A nanobody on the strand edge of an ArsR family regulator: mutants and their predicted effects

The binder covers a patch where one edge strand of the target lies open, flanked by helices and short loops. The strand offers backbone groups that a binder loop can pair with, and its side chains alternate between nonpolar, acidic and small polar. Around it sit basic and acidic helix residues and two polar loops. The target is an ArsR family transcriptional regulator from Halobacteria; proteins of this family typically bind DNA and switch genes off. The binder is a nanobody, a single antibody domain that reaches its target mainly through three loops, CDR1, CDR2 and CDR3. All the structures and binding effects described here are computed predictions, and none has been measured.

Target sequence: MGQSDRLNAITQLLGDECVQTILKETTQEPMSAAELNEACAASRATVYRRLDELTDRGLLVEQTKPDPDGHHHTVYAASLDRVTIDFVDGEFEVTVTTQQRAADRFTNFIEGLYDE
Starting nanobody: QVQLVESGGGLVQAGDSLRLSCAASGRTSSLLTMAWFRQAPGKEREFVAAINLFEGSTYYADSVRGRFTISKDNAKNTVNLRMNSLKSEDTAIYYCAASNVLRTSGRLYLSDVNYWGQGTQVTVSS

The predicted pose of the binder on its target:
Amino acid sequence: MGQSDRLNAITQLLGDECVQTILKETTQEPMSAAELNEACAASRATVYRRLDELTDRGLLVEQTKPDPDGHHHTVYAASLDRVTIDFVDGEFEVTVTTQQRAADRFTNFIEGLYDE
Amino acid sequence: QVQLVESGGGLVQAGDSLRLSCAASGRTSSLLTMAWFRQAPGKEREFVAAINLFEGSTYYADSVRGRFTISKDNAKNTVNLRMNSLKSEDTAIYYCAASNVLRTSGRLYLSDVNYWGQGTQVTVSS
Repeated sequence: MGQSDRLNAITQLLGDECVQTILKETTQEPMSAAELNEACAASRATVYRRLDELTDRGLLVEQTKPDPDGHHHTVYAASLDRVTIDFVDGEFEVTVTTQQRAADRFTNFIEGLYDE
Repeated sequence: QVQLVESGGGLVQAGDSLRLSCAASGRTSSLLTMAWFRQAPGKEREFVAAINLFEGSTYYADSVRGRFTISKDNAKNTVNLRMNSLKSEDTAIYYCAASNVLRTSGRLYLSDVNYWGQGTQVTVSS
């Protein structure tokens, strides 16, 4: 059954200390992979893999941030709001909810700069 | 703000096929699930099909399983519903729905829906 496999996938991901750090830090403010690598006790390869896994599940949102020298780099912002695990009729059901208001505030700020 | 625009509805004969499309625009980054619901006259709006926007897994109401196919087009930010072997019981207004909720069962409830389209009429005559 797909629910059991998805329960395992989400619980294993959230149980990873690097993932927990990434989600915690990127809730405060968007952060680059380099900044997150400094925050995580994990290899660069592990950090990039976790960033991809979280982004591929919609739990992080990639954004582009201009550098002071005119180039651009990728930053990540947490989108996760809630994970609920229910046990109903002998089956586990995982419900994932994303943050609309936090992402909307950042995007609204950018869009507000372009509204005349 | 997310805008959903449905297209593809119409009048068809029983046994025919139709393809509905739903284009999503605006601030779509928080969305996890898109779905189709339908509402026949005098009935409650009911779940038809859902798709996980990231993993692409699909889920169907029993009444349409094997006849309807939900799919997404990542390049166009659209979700489609191909409806084959249409029956008169499929006559309804079809609504596109978008949600920041994902359930591993694949089911989406009315209370989960953040955004609705305007609806497109599908009428199946005998």

Residues are counted one after another along each chain shown, so the nanobody numbers need not match standard antibody schemes.

In the starting model, CDR3 runs along target strand residues Glu93 to Thr98. Binder Asn100, Leu102 and Thr104 pair with target Thr98, Val96 and Val94 through backbone hydrogen bonds, while binder Arg103 forms a salt bridge with target Glu93 and binder Ser105 a hydrogen bond with it. From CDR1, binder Arg27 forms a salt bridge with target Asp104, and Ser29, Ser30 and Leu32 lie against the strand and its neighbors. From CDR2, binder Phe54 covers target Asp56, Arg57 and Gly58, and binder Glu55 pairs with target Arg6.

What happens when L32F+Y59I enlarges a nonpolar CDR1 residue and replaces a CDR2 tyrosine with isoleucine?

The mutant scores far below the best design so far, which is still the starting one. Binder Leu32 had rested on target Val96 and Thr98, while binder Tyr59 had no lasting contact with the target. The model finds no reliable placement for the mutant, so there are no new contacts to compare. The larger ring at 32 may be hard to fit, but the two changes are not separated. The starting design is kept.

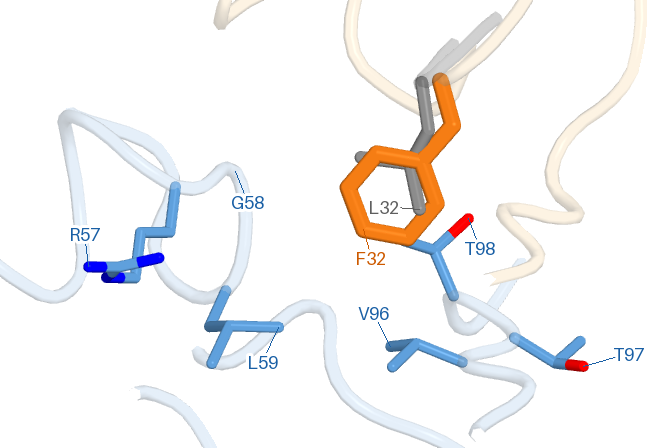
L32F near target residues Arg57, Gly58, Val96 and Thr98, with the old side chain in gray, the new one in orange and the target's residues in blue. Here and below, any dashes link polar atoms that lie close in one sampled model; the text goes by what most predictions agree on, which may be fewer bonds.

Binder Arg27, in CDR1, carries a positive charge beside the target's Asp104. What does R27G do by removing the whole side chain?

It leaves the score about level. The salt bridge to target Asp104 and the hydrogen bond to target Asn108 both vanish, and Gly27 touches nothing steadily. Binder Glu55 also loses its salt bridge with target Arg6, while binder Arg103 gains packing on target Glu93. One inference is that a charge pair at an exposed rim adds little, since water competes for both partners. The starting design stays in place.

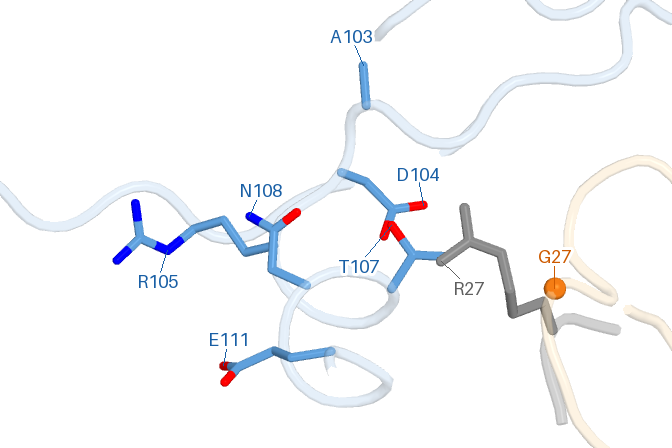
R27G near target residues Asp104, Thr107 and Asn108.

Binder Asn114 sits late in CDR3, at the margin of the interface. Does N114T, a swap of one polar side chain for another, matter?

Hardly: the mutant scores about the same as the best design so far. Both asparagine and threonine make only marginal contact with target Gln100, so little is exchanged at the site itself. Elsewhere, binder Leu32 picks up packing on target Gly58, with no clear effect on the ranking. The change is not carried forward.

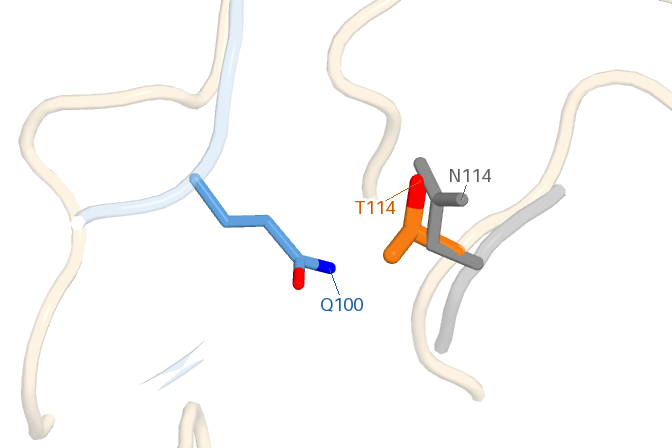
N114T near target residue Gln100.

Binder Ser105, in CDR3, hydrogen-bonds to target Glu93. What if S105V puts a nonpolar side chain there?

The modelled interface deteriorates, and the mutant scores below the best design so far. The hydrogen bond to target Glu93 is gone, and Val105 only grazes target Gln3. Binder Thr104 gains packing on Glu93 but gives up Arg6, and binder Ser30 comes away from target Gln100. Valine's side chain cannot hydrogen-bond to an acidic residue, which probably accounts for part of the drop. Ser105 remains.

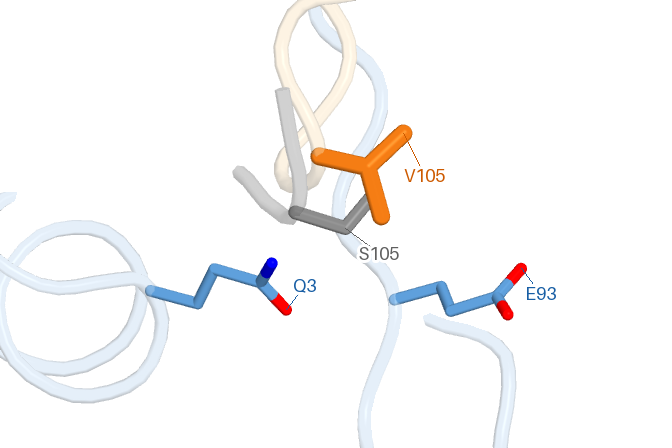
S105V near target residues Gln3 and Glu93.

At the same position, S105D keeps the side chain small and polar but adds a negative charge. Is polarity enough?

Apparently not, because this mutant falls far below the best design so far. The serine's hydrogen bond to target Glu93 has no counterpart to examine, as the model gives no dependable pose with Asp105. A likely reason is repulsion between two negative charges, the new aspartate and the target's glutamate. Ser105 is kept again.

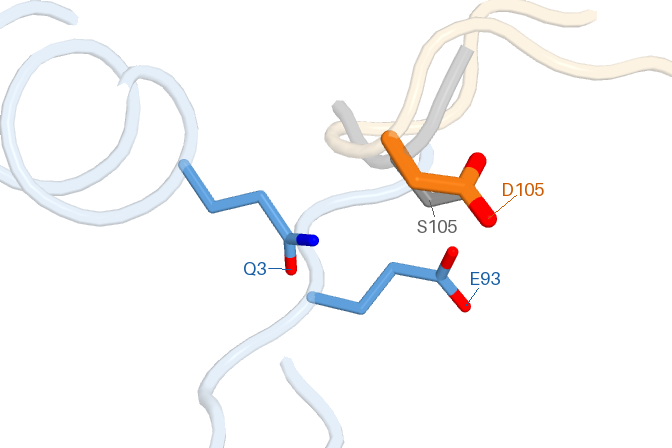
S105D, laid onto the earlier design's pose, near target residues Gln3 and Glu93.

Binder Leu102 is in the middle of CDR3, paired through its backbone with target Val96. What does L102K do by giving it a long, charged side chain?

The score drops far below that of the best design so far. Leucine's listed contact is backbone pairing with Val96, yet with lysine the complex is no longer placed with confidence. Target Arg6 is close by, so a second positive charge next to nonpolar Val96 is plausibly unwelcome. Leu102 stays.

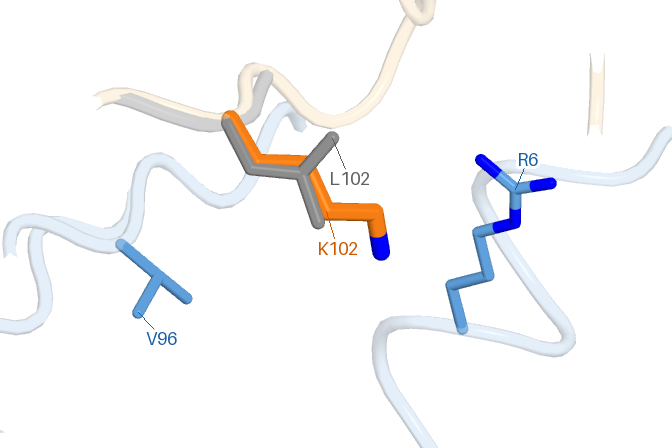
L102K, laid onto the earlier design's pose, near target residues Arg6 and Val96.

Next comes F54L+N114F, which takes an aromatic ring out of CDR2 and puts one in late CDR3. Is that an even trade?

The mutant scores below the best design so far. Binder Phe54 had covered target Asp56, Arg57 and Gly58; Leu54 keeps only Arg57. The new Phe114 merely brushes target Thr97. Binder Asn100 gains packing on Thr98, while Ser30 loses Gln100. The smaller, non-aromatic side chain at 54 may cover the helix end less well, but the pair of changes leaves the cause open. Neither is adopted.

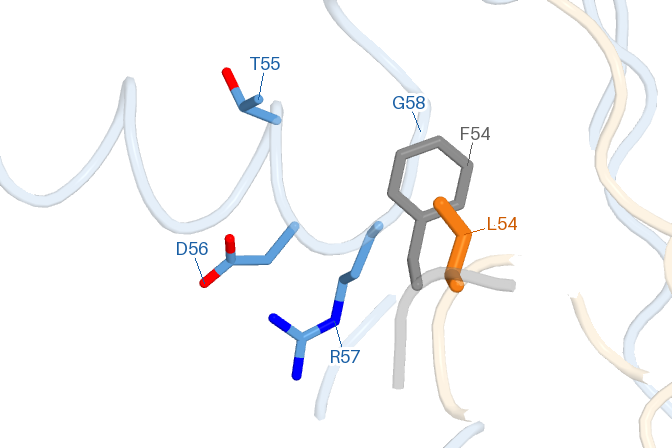
F54L near target residues Thr55, Asp56, Arg57 and Gly58.

Binder Ser30, in CDR1, hydrogen-bonds through its backbone to target Thr98 and lies on target Gln100. What does S30Y do with a large aromatic side chain that also carries a hydroxyl?

Here the modelled interface improves, and the mutant scores above the best design so far. Tyr30 keeps the backbone bond to Thr98, spreads over target Val61, Ser79, Gln99 and Gln100, and adds a hydrogen bond to target Asp104. Binder Leu32 and Asn100 also gain packing, on Gly58 and Thr98, while Arg27 no longer packs on Asp104. The broader ring probably covers more of this mixed surface than serine could. S30Y is carried forward.

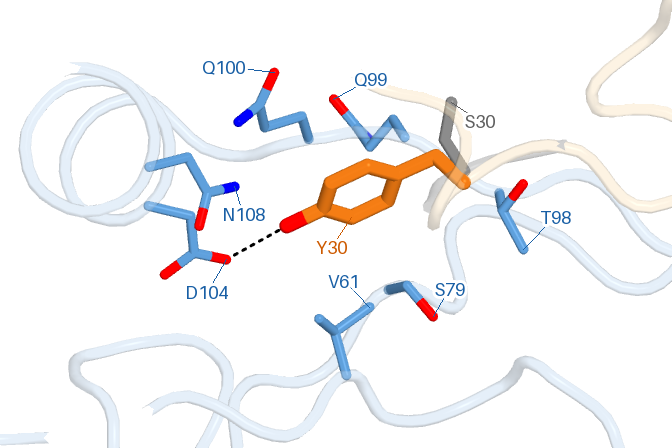
S30Y near target residues Val61, Ser79, Gln99, Gln100 and Asp104.

With Tyr30 in place, S29E+T104I adds an acidic residue in CDR1 and a branched nonpolar one in CDR3. How do these two fare together?

The pair scores above the best design so far. Glu29 still packs on target Val61, as serine did. Thr104 had packed on target Arg6 and Val94 and used its side chain to bond Val94's backbone; Ile104 loses that side-chain bond but keeps the backbone pairing, and its packing extends to target Leu7 and Glu93. Greater nonpolar contact at 104 is a reasonable explanation, though the trial cannot divide the credit between the changes. Both are carried forward.

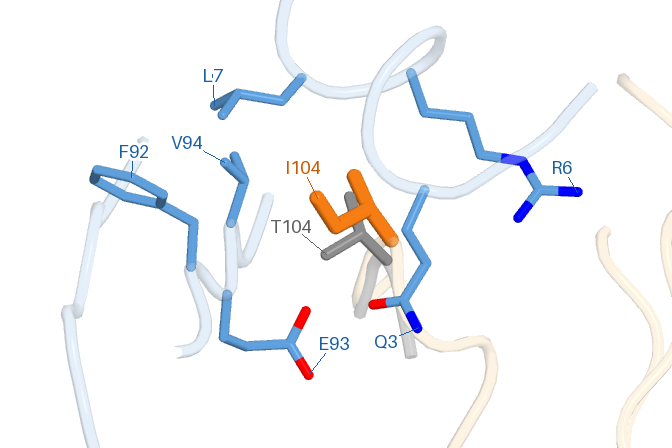
T104I near target residues Gln3, Arg6, Leu7, Glu93 and Val94.

Can I104V, which trims that new isoleucine to a slightly smaller nonpolar residue, do as well?

No, the mutant scores below the best design so far. Val104 keeps the backbone bonds to target Arg6, Glu93 and Val94, but its packing no longer reaches Leu7 or Glu93. Binder Arg103 also loses packing on Glu93 and Thr95, and Arg27 on Asn108. The shorter side chain probably fills the nonpolar space less fully. Ile104 is retained.

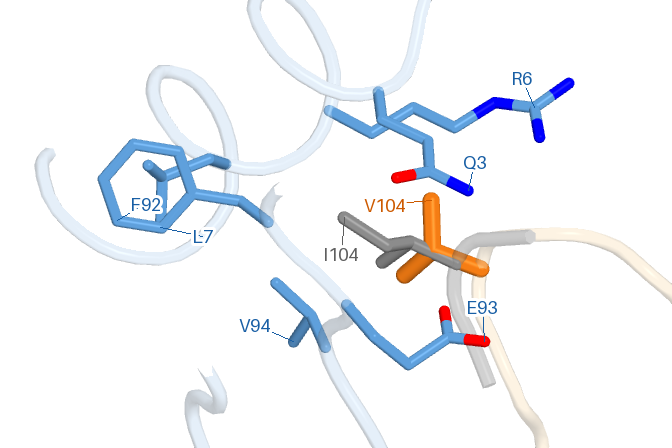
I104V near target residues Arg6, Leu7, Glu93 and Val94.

Binder Arg103, in CDR3, packs on target Glu93 and Thr95 and hydrogen-bonds to Thr95. What follows when R103I removes its charge?

The ranking falls far below the best design so far. With isoleucine, no trustworthy arrangement of the complex emerges, so the arginine's contacts cannot be compared one by one. Isoleucine offers neither a positive charge to face Glu93 nor a side-chain hydrogen bond for Thr95, which may well be why. Arg103 stays.

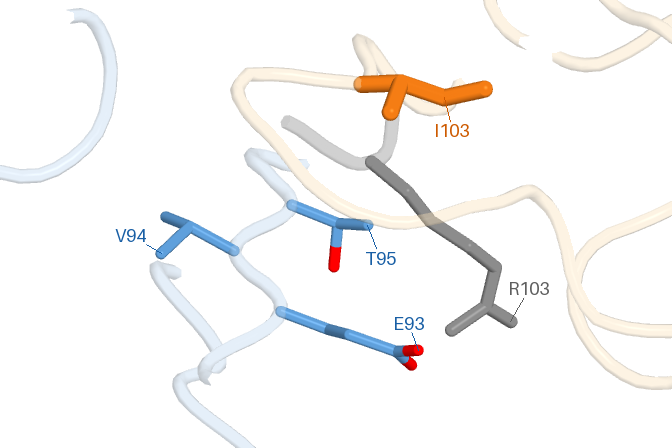
R103I near target residues Glu93, Val94 and Thr95.

Binder Phe54 returns with F54Y, which keeps the ring and adds a hydroxyl. Does the extra group change anything?

The two designs score about the same. Tyr54 packs on target Asp56, Arg57 and Gly58, exactly as phenylalanine did, and its hydroxyl brings no new listed contact. The shared aromatic ring seems to be what this spot uses. Phe54 is kept.

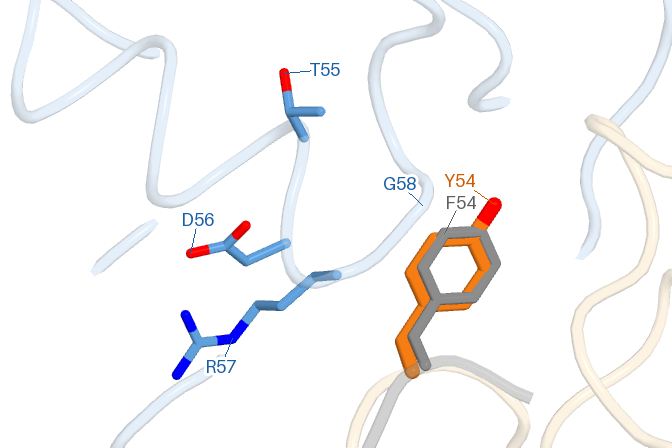
F54Y near target residues Thr55, Asp56, Arg57 and Gly58.

Position 102 is also revisited, now with L102W, a large aromatic side chain in place of leucine. Does the strand tolerate it?

It does, and the mutant scores above the best design so far. The backbone pairing with target Val96 survives, and Trp102 adds packing on both Val96 and Arg6. A broad aromatic surface can lie against a nonpolar residue and a positively charged one alike, which probably helps here. L102W is carried forward.

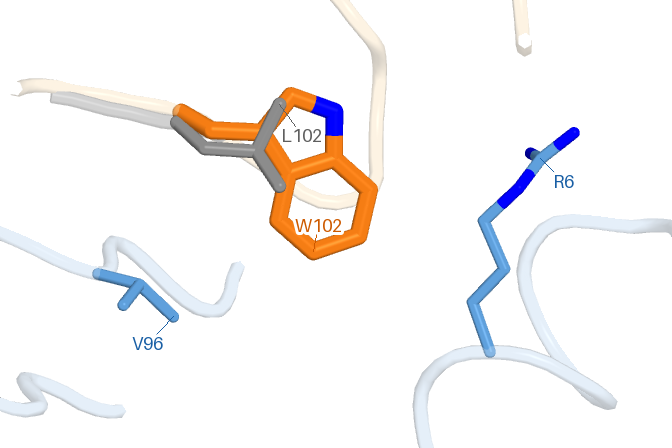
L102W near target residues Arg6 and Val96.

What happens when Y30F+V101F removes the hydroxyl from Tyr30 and enlarges a CDR3 valine that only skims the strand?

The mutant scores far below the best design so far. Phe30 holds on to target Ser79, Gln99, Gln100 and the backbone bond to Thr98, and even adds Val61. Phe101 packs on target Thr95, where binder Arg103 loses its hydrogen bond. That loss may contribute, but the contacts do not explain so large a drop, and the two changes are not separated. Tyr30 and Val101 remain.

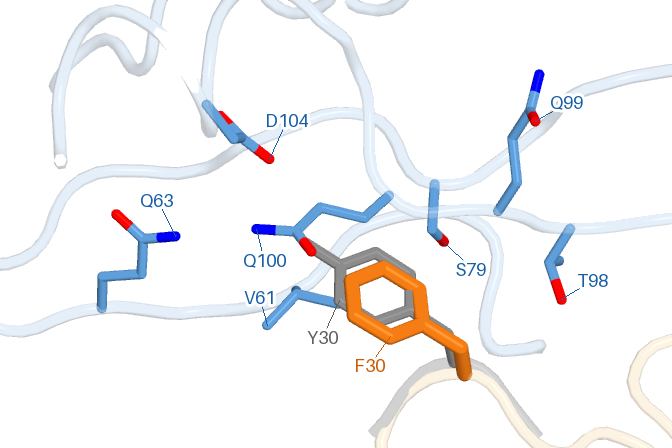
Y30F near target residues Val61, Ser79, Thr98, Gln99 and Gln100.

Binder Ser105 now hydrogen-bonds to target Glu93 through both backbone and side chain. Could S105I exchange those bonds for nonpolar bulk?

The exchange leaves the score far below the best design so far. Both bonds to Glu93 disappear, Ile105 makes only slight contact with target Gln3, and binder Arg103 stops packing on Glu93. As with valine earlier, a nonpolar side chain cannot satisfy the acidic neighbor, the likeliest reason for the fall. Ser105 is kept.

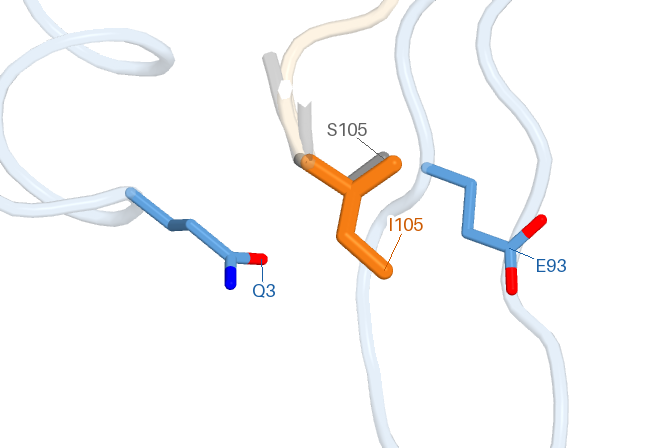
S105I near target residues Gln3 and Glu93.

Finally, what does Y30S+W102L do by returning two positions to their starting residues?

The modelled interface deteriorates sharply, and the mutant scores far below the best design so far. Ser30 keeps its backbone bond to target Thr98 but loses the packing on Ser79, Gln99 and Gln100. Leu102 keeps its pairing with Val96 but loses the packing on Arg6 and Val96. Less aromatic surface fits the result, though the two losses cannot be weighed separately. Neither change is adopted.

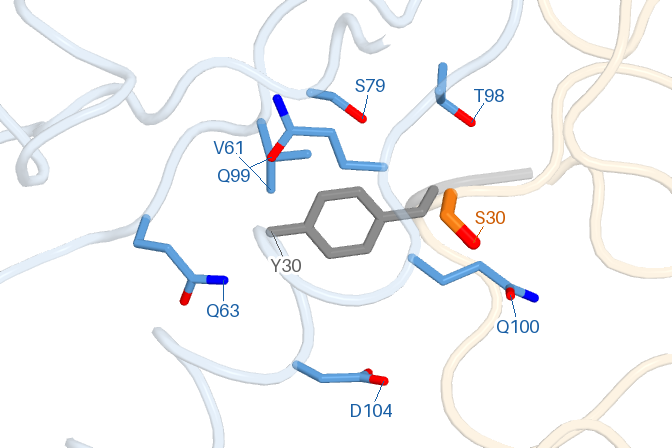
Y30S near target residues Val61, Ser79, Thr98, Gln99 and Gln100.

The overall best is therefore the design carrying S29E+S30Y+L102W+T104I, predicted to be far better than the start, with a confidently modelled interface.

Final nanobody: QVQLVESGGGLVQAGDSLRLSCAASGRTEYLLTMAWFRQAPGKEREFVAAINLFEGSTYYADSVRGRFTISKDNAKNTVNLRMNSLKSEDTAIYYCAASNVWRISGRLYLSDVNYWGQGTQVTVSS

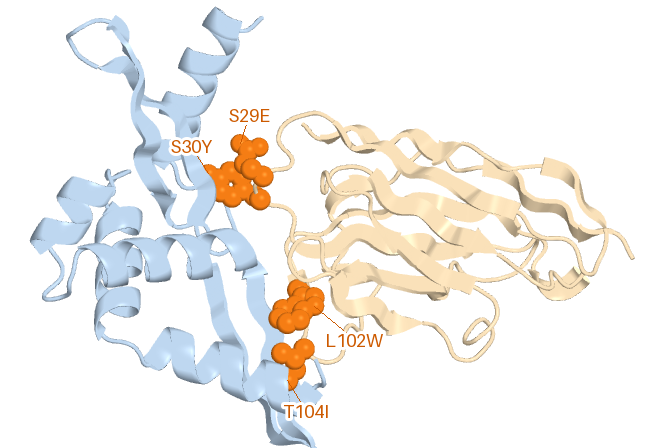
The whole final complex, with the target in pale blue, the binder in pale orange and the side chains that differ from the start as orange spheres.

What does this target want from a binder? The predictions favor a CDR3 that pairs by backbone with the open strand, through binder residues 100, 102 and 104, while its side chains suit their neighbors. At 102 they favor a broad aromatic over target Arg6 and Val96, and disfavor lysine. At 104 isoleucine does better than the shorter valine; its advantage over threonine was seen only alongside S29E, so the value of Glu29 itself is unsettled. At 103 arginine suits the acidic and polar strand residues, and isoleucine does not. At 105, beside target Glu93, small, uncharged and polar serine outdoes valine, isoleucine and aspartate.

In CDR1, tyrosine at 30 is favored over serine; phenylalanine was tried only with a second change, so the hydroxyl's worth is uncertain. In CDR2, an aromatic at 54 is a sound choice, with or without a hydroxyl, whereas the doubt over leucine is tied to its partner change. Arg27 appears dispensable, at least in the starting design, and threonine at 114 changes little. The main things to avoid are a negative charge or nonpolar bulk facing Glu93, and a positive charge at 102 near Arg6.